# Changing a minibinder against a major virion structural protein

Target, a major virion structural protein or one domain of it: MAKNSKIYWNYERPTRAVASVDISAGFGLVLDTTLGDSNQSVPKYKLPAAGGRIDGVSVDDVKAGVFFDLVNEKEKFVPIKAAATFGTGVELAVTAAGKFQIATTDQLVVAISQTGATAVDQVVTALLVAPYSKGA

Starting minibinder, 71 residues: GPSAMSDALSQRLRNALDRQADEAIEEFGPRAAPHIRRVQRRAYRALRRGEDLAALTKPFLDWLYRRFRPQ

Predicted starting complex, target first:
Amino acid sequence: MAKNSKIYWNYERPTRAVASVDISAGFGLVLDTTLGDSNQSVPKYKLPAAGGRIDGVSVDDVKAGVFFDLVNEKEKFVPIKAAATFGTGVELAVTAAGKFQIATTDQLVVAISQTGATAVDQVVTALLVAPYSKGA
Amino acid sequence: GPSAMSDALSQRLRNALDRQADEAIEEFGPRAAPHIRRVQRRAYRALRRGEDLAALTKPFLDWLYRRFRPQ
């Protein structure tokens, strides 16, 4: 209900989006520029390249072609889906499946874990960050 | 070392929490500030323990909207 809210402790103001593929809550996504949809004024989002940038995170499970809410304000807490286990306060990168795992050298860090993940596919809280390359 | 990297990332999480608390005080006004500061202190403990902030902050946010008007 928080219309015009600047931020709350876990989530940003969502942006209206359309899924190019099936997505799950906590996926990192990128803008899909490969198709103009003449009936679509809302931007489309697809899965990222492994270790690459993201343009936001979904808070919902949605099928391809369905509208959803995207969260993309940096330095705010967001839900993320784990690709592997990790601890708290860990630099994270995305996989090609849109899930998150410990960043390795030369990957873009796109989030910092706030909770750890103890299982694959667990949805946990992370801080969304302006991307930077993971150092050696 | 690991302590230095861990401290820097931990500080970044604390800074984000502080910024969000300040933004909430700006949005809901000074009468909400003592309540927001109390939750902020609890949130610090959650950060140190790796506990989910959402479990703490979502019910509090619902309470703020019921009790205080956003400015």

The target site combines strand residues, including the hydrophobic F77, I112 and L127 and the charged E75 and K76, with loops carrying W9, Q114 and T115. The binder meets it with three helices and a loop. All structures and binding outcomes here are computed, not measured. Each step modifies the incumbent, the best design so far, and is compared with it.

## Step 1

The binder changes L to R at position 9, R to K at 12, Q to F at 40 and A to R at 54. L9 rests on target G89, E91 and I112, and R12 forms a salt bridge with target E75. Q40 lies against target W9, while A54 grazes target N10 and T125.

Bearing these substitutions, the binder is predicted to bind much less strongly. No reliable pose emerges. A charge beside target I112 may be costly, but the four effects cannot be separated.

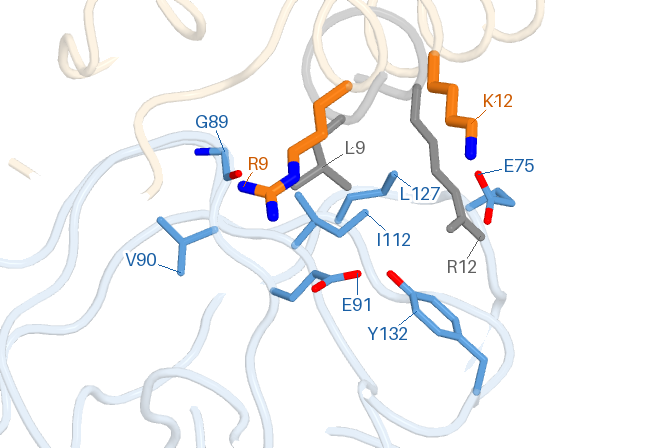
R12K and L9R, overlaid on the earlier pose near target E75, E91 and I112, with old side chains gray, new ones orange and target residues blue. Each close-up shows one of several predicted models, with close polar atoms joined by dashes; only those that persist from model to model count as bonds in the text.

## Step 2

The changes are A to F at position 24, D to S at 52, A to N at 54 and Y to M at 65. Loop residue D52 touches target T115 and hydrogen-bonds to target T125. The other three only brush the target.

Predicted recognition is poorer than in the incumbent, and the binder's placement is uncertain. Serine may be too short to keep the bond to T125.

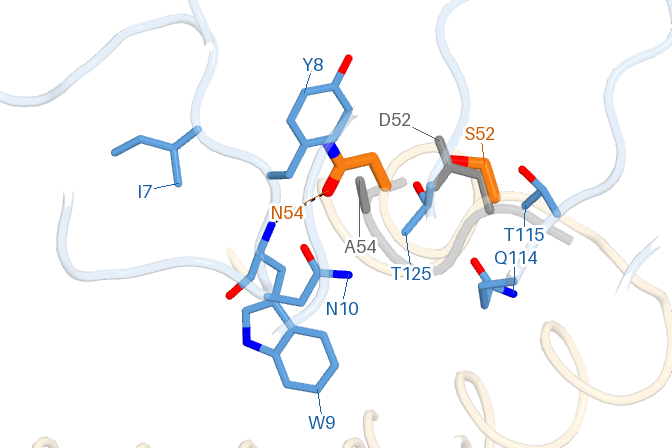
A54N and D52S with target N10, Q114, T115 and T125.

## Step 3

D to H at position 52, the partner of target T115 and T125, comes with L to V at 61, a helix 3 residue without steady target contact.

With both in the sequence, expected affinity is lower. There is no dependable pose to inspect, though an imidazole may fit between the threonines less well than a small carboxylate.

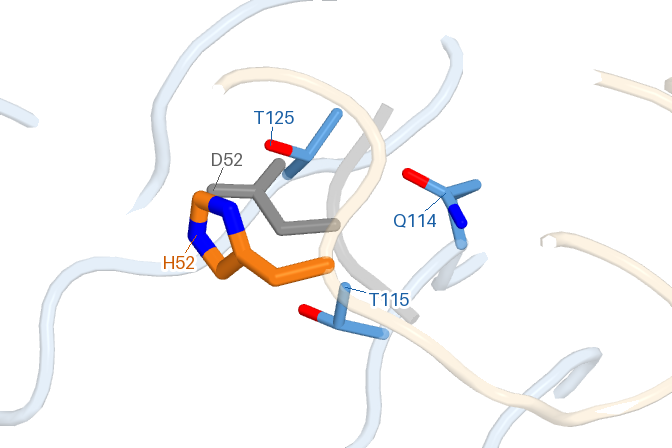
D52H, overlaid on the earlier pose, with target Q114, T115 and T125.

## Step 4

This step pairs E to Q at position 23 with D to E at 52. E23 in helix 1 forms a salt bridge with target K76, and D52 bonds to target T125.

The pair is predicted to weaken binding greatly and yields no trustworthy complex. Removing one charge and lengthening another side chain could disturb two separate polar contacts at once.

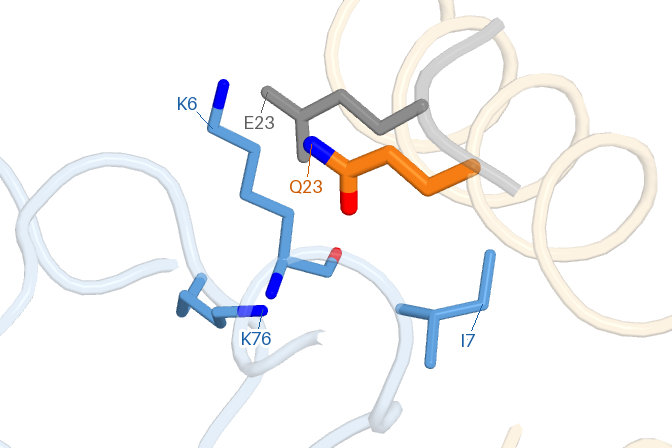
E23Q with target K6, I7 and K76.

## Step 5

The binder changes Q to D at position 20 and K to R at 58. Q20 lies against target W9, K76 and F77, while K58 touches and hydrogen-bonds to target Y11.

The variant is predicted to bind about as strongly, so the incumbent stays. D20 keeps W9, loses F77 and forms a salt bridge with K76. R58 leaves Y11 and only skims target N4, K6 and I7. The new ion pair may offset the lost contacts.

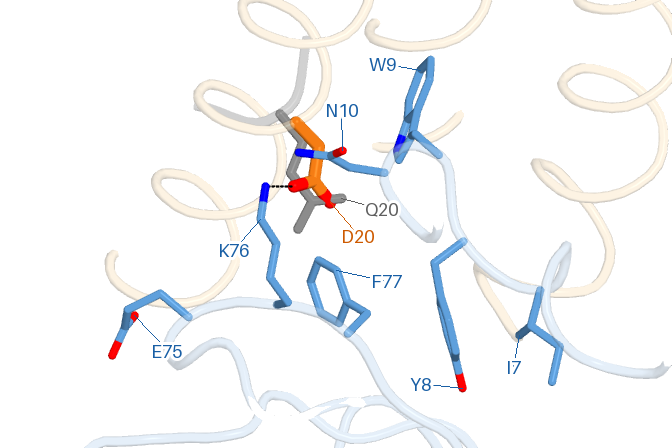
Q20D with target W9, K76 and F77.

## Step 6

Next come Q to E at position 20 and Q to I at 40. Both glutamines touch target W9, and Q20 also reaches target K76 and F77.

Modelled recognition is poorer, with no settled pose. Since aspartate was tolerated at 20, charge alone is an unlikely explanation. Glutamate's extra length or the branched isoleucine could be responsible.

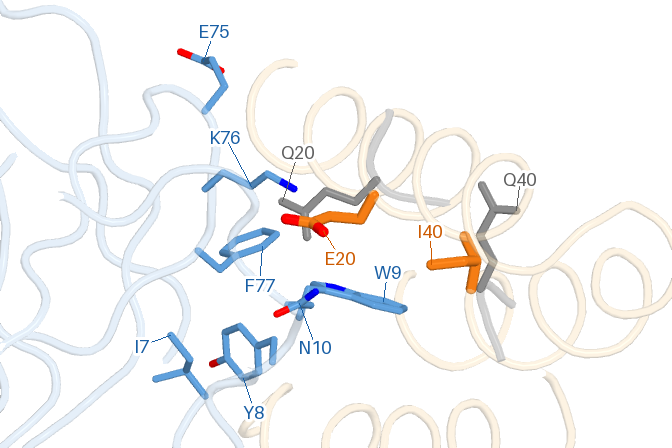
Q20E and Q40I with target W9, K76 and F77.

## Step 7

The changes are L to I at position 13, R to K at 19, E to Q at 23 and T to L at 57. L13 sits on target F77, I112 and L127. R19 and E23 pair with target E75 and K76, respectively. T57 touches target W9 and hydrogen-bonds to target N10.

Expected affinity is far lower, and the binder cannot be placed reliably. Q23 cannot form a salt bridge, nor L57 a side-chain hydrogen bond, so several losses may add up.

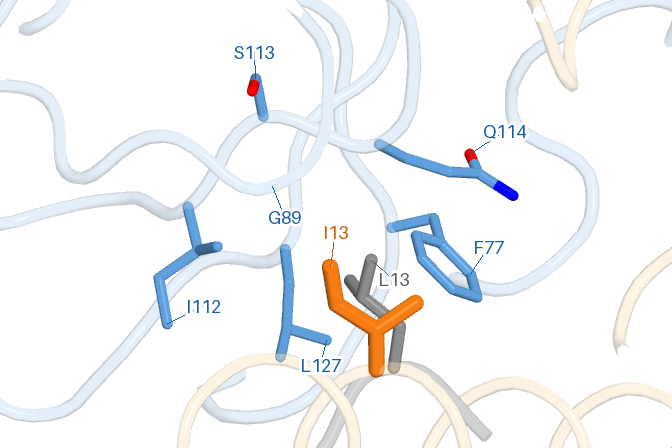
L13I with target F77, I112 and L127.

## Step 8

E to I at position 26 accompanies V to A at 39. E26 has no lasting target contact, and V39 in helix 2 leans on target W9.

These changes are predicted to leave binding about the same and are not kept. Neither new residue holds a target contact, suggesting that V39's contact with the tryptophan contributes little.

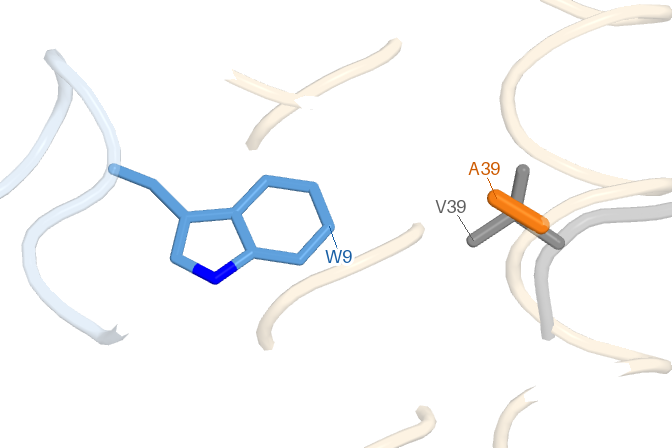
V39A with target W9.

## Step 9

The binder changes L to F at position 13 and A to R at 54. L13 occupies the patch of target F77, I112 and L127, while A54 in helix 3 scarcely reaches target N10 and T125.

Bearing these substitutions, the binder is predicted to bind much more strongly, and it becomes the incumbent. F13 keeps the leucine's partners and adds target Q114. R54 lies along target V78, P79 and T125. As the pose shifts, binder R12 trades I112 for L127, and binder Q20 bonds to the backbone of F77. Binder L9 loses target E91, and binder A16 loses L127.

The aromatic ring probably fills the hydrophobic patch better, while arginine's long chain covers surface beyond alanine's reach. Neither can take sole credit, and R54 also appeared in step 1, so it does not ensure a gain.

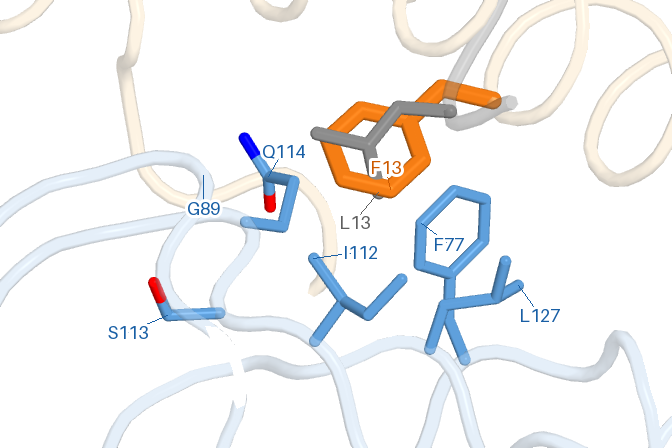
L13F with target F77, I112, Q114 and L127.

## Step 10

F to H at position 13 comes with A to L at 16. Both old residues touch target F77, and F13 also covers target I112, Q114 and L127.

Predicted recognition is far poorer, without a credible pose. Histidine brings polar atoms into a hydrophobic patch, and leucine may crowd F77.

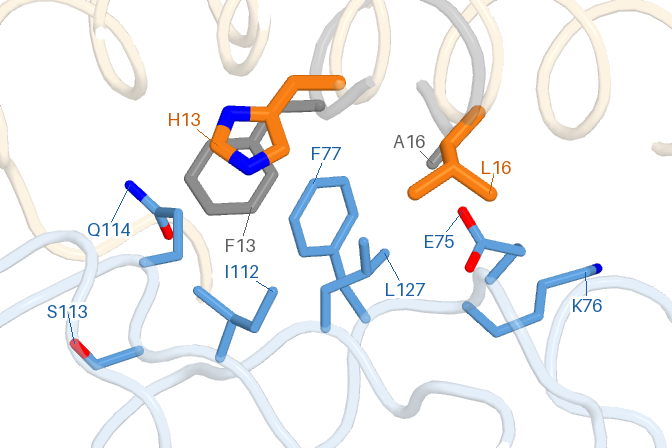
F13H and A16L, overlaid on the earlier pose, with target F77, I112 and L127.

## Step 11

The changes are R to Y at position 12 and D to E at 52. R12 pairs with target E75 and lies across target L127 and V129. D52 still meets target T115 and T125.

Expected affinity is much lower, and the binding geometry is unresolved. A rigid tyrosine may fit poorly where a flexible polar chain reaches E75, although E52 could share the cost.

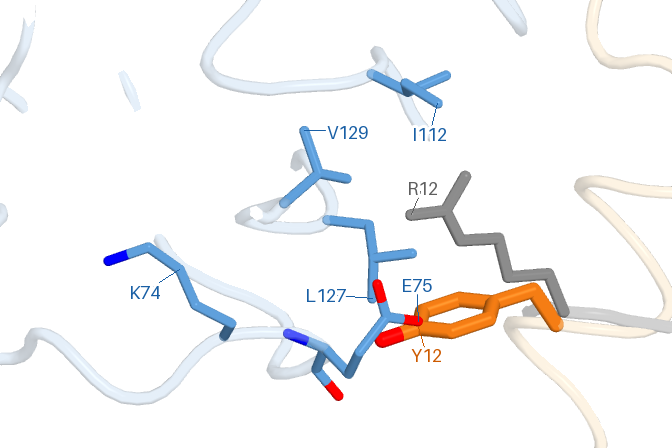
R12Y, overlaid on the earlier pose, with target E75, L127 and V129.

## Step 12

The binder changes L to F at position 9, L to I at 17, E to A at 27 and K to I at 58. L9 touches target G89 and I112. The others make only glancing contacts: L17 with target F77, E27 with target W9 and Y11, and K58 with W9.

The set is predicted to strengthen binding, and all four changes are carried forward. F9 keeps G89 and I112 and regains target E91, while I17 settles against F77. A27 and I58 have no steady target partners. The pose shifts, costing binder Q20 its backbone bond to F77 and binder L47 its packing against target Q114.

Glycine has no side chain, so G89 plausibly leaves room for a flat ring. Better hydrophobic coverage may explain the gain, but no change is isolated.

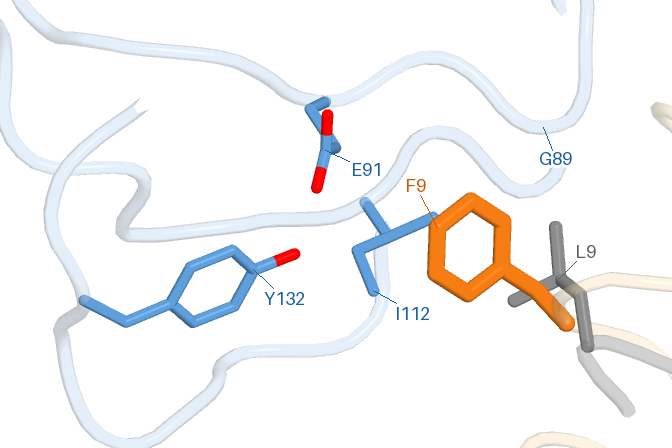
L9F with target G89, E91 and I112.

## Step 13

E to Q at position 23 and D to E at 52 are now tried on this incumbent. E23 pairs with target K76 but also sits near the like charge of target E12. D52 contacts target T115 and T125.

The variant is predicted to bind less strongly. In a shifted pose, Q23 hydrogen-bonds to K76, and E52 keeps both threonine contacts. Giving up the salt bridge may cost more than relieving the repulsion returns, though the longer E52 may also matter.

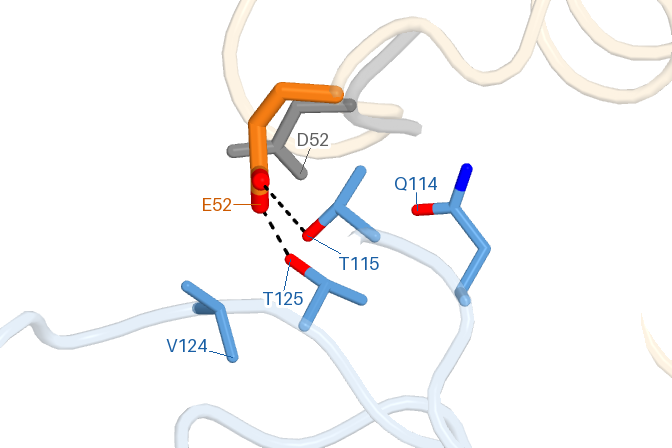
D52E with target Q114, T115 and T125.

## Step 14

L to K at position 47 accompanies L to A at 61. L47 just reaches target Q114, while L61 by now rests against target Y8, W9 and N10.

Modelled recognition is far poorer, and no convincing pose is found. Alanine probably leaves a gap against that loop, and either change could disturb the binder's own helix packing.

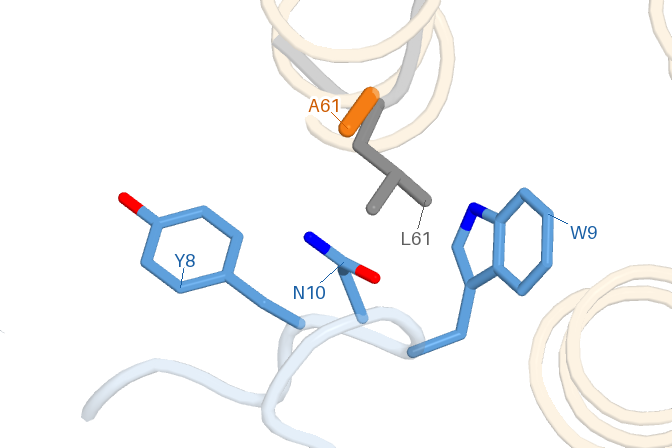
L61A, overlaid on the earlier pose, with target Y8, W9 and N10.

## Step 15

The changes are M to L at position 5, A to N at 16, E to Q at 51 and R to S at 54. M5 grazes target G89, A16 touches target F77, and E51 has a backbone hydrogen bond with target Q114. R54 spans target F77, V78, P79 and T125.

Expected affinity is far lower, with placement left uncertain. Serine cannot cover arginine's surface, and asparagine may be too large or polar beside F77.

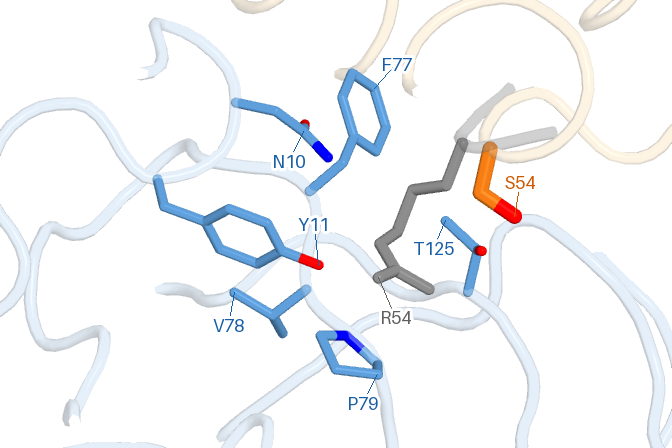
R54S, overlaid on the earlier pose, with target F77, V78, P79 and T125.

## Step 16

The binder changes R to Q at position 12 and R to K at 69. R12 engages target E75, L127 and V129, whereas R69 has no consistent target contact.

Binding is predicted to be essentially unchanged, and the incumbent stays. Q12 hydrogen-bonds to E75 and keeps L127 but loses V129. K69 also finds no steady partner. Positive charge at 12 therefore seems dispensable if a polar link remains.

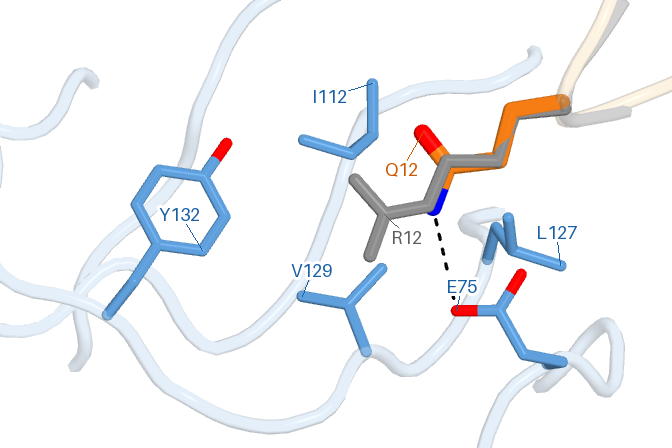
R12Q with target E75, L127 and V129.

## Step 17

Q to N at position 20 comes with L to Y at 47. Q20 lies against target W9 and K76, and L47 lightly touches target Q114.

Bearing these substitutions, the binder is predicted to bind much less strongly and has no reliable pose. Asparagine lacks both glutamine's reach and aspartate's charge, which may matter near K76. The bulky tyrosine could equally be the cause.

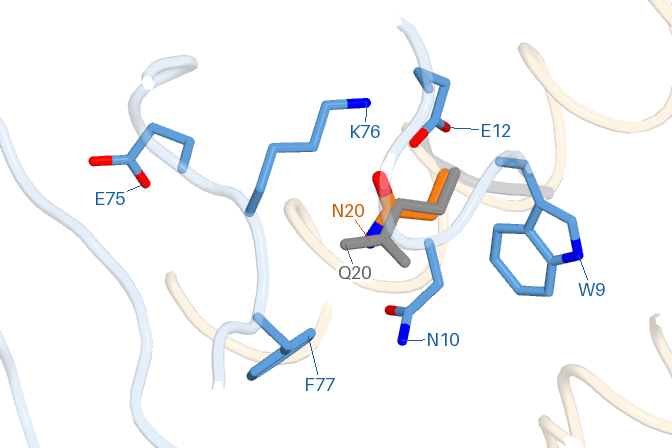
Q20N, overlaid on the earlier pose, with target W9, K76 and F77.

## The resulting design

The best design comes from step 12 and carries L9F, L13F, L17I, E27A, A54R and K58I. It is predicted to bind far better than the start, with a confidently modelled interface.

Final sequence: GPSAMSDAFSQRFRNAIDRQADEAIEAFGPRAAPHIRRVQRRAYRALRRGEDLRALTIPFLDWLYRRFRPQ

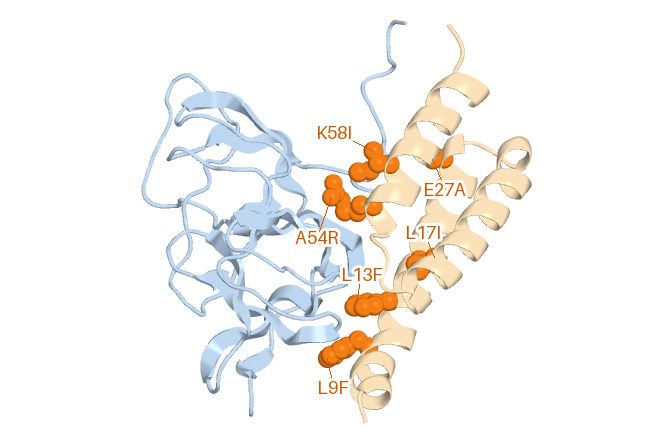
The final complex, with the target pale blue, the binder pale orange and side chains that differ from the start as orange spheres.

## What this target wants

The predictions favor hydrophobic coverage from binder helix 1: phenylalanine at 9 over target G89 and I112, phenylalanine at 13 against target F77, I112 and L127, and a small A16 and aliphatic I17 beside F77. From helix 3, they favor L53 against target F77 and Q114, a long arginine at 54 along target V78 and P79, and T57 and L61 against target W9.

Around this core, they favor arginine or glutamine at binder position 12 for target E75, glutamine or possibly aspartate at 20 and glutamate at 23 for target K76, and aspartate at 52 for target T125. Binder E51 and L53 add backbone hydrogen bonds with target Q114.

The predictions argue against charged or polar residues at 9 and 13, larger ones at 16, truncation at 54 or 61, and replacing D52 or L47. Every change was tested alongside others, so these preferences for individual positions remain inferences.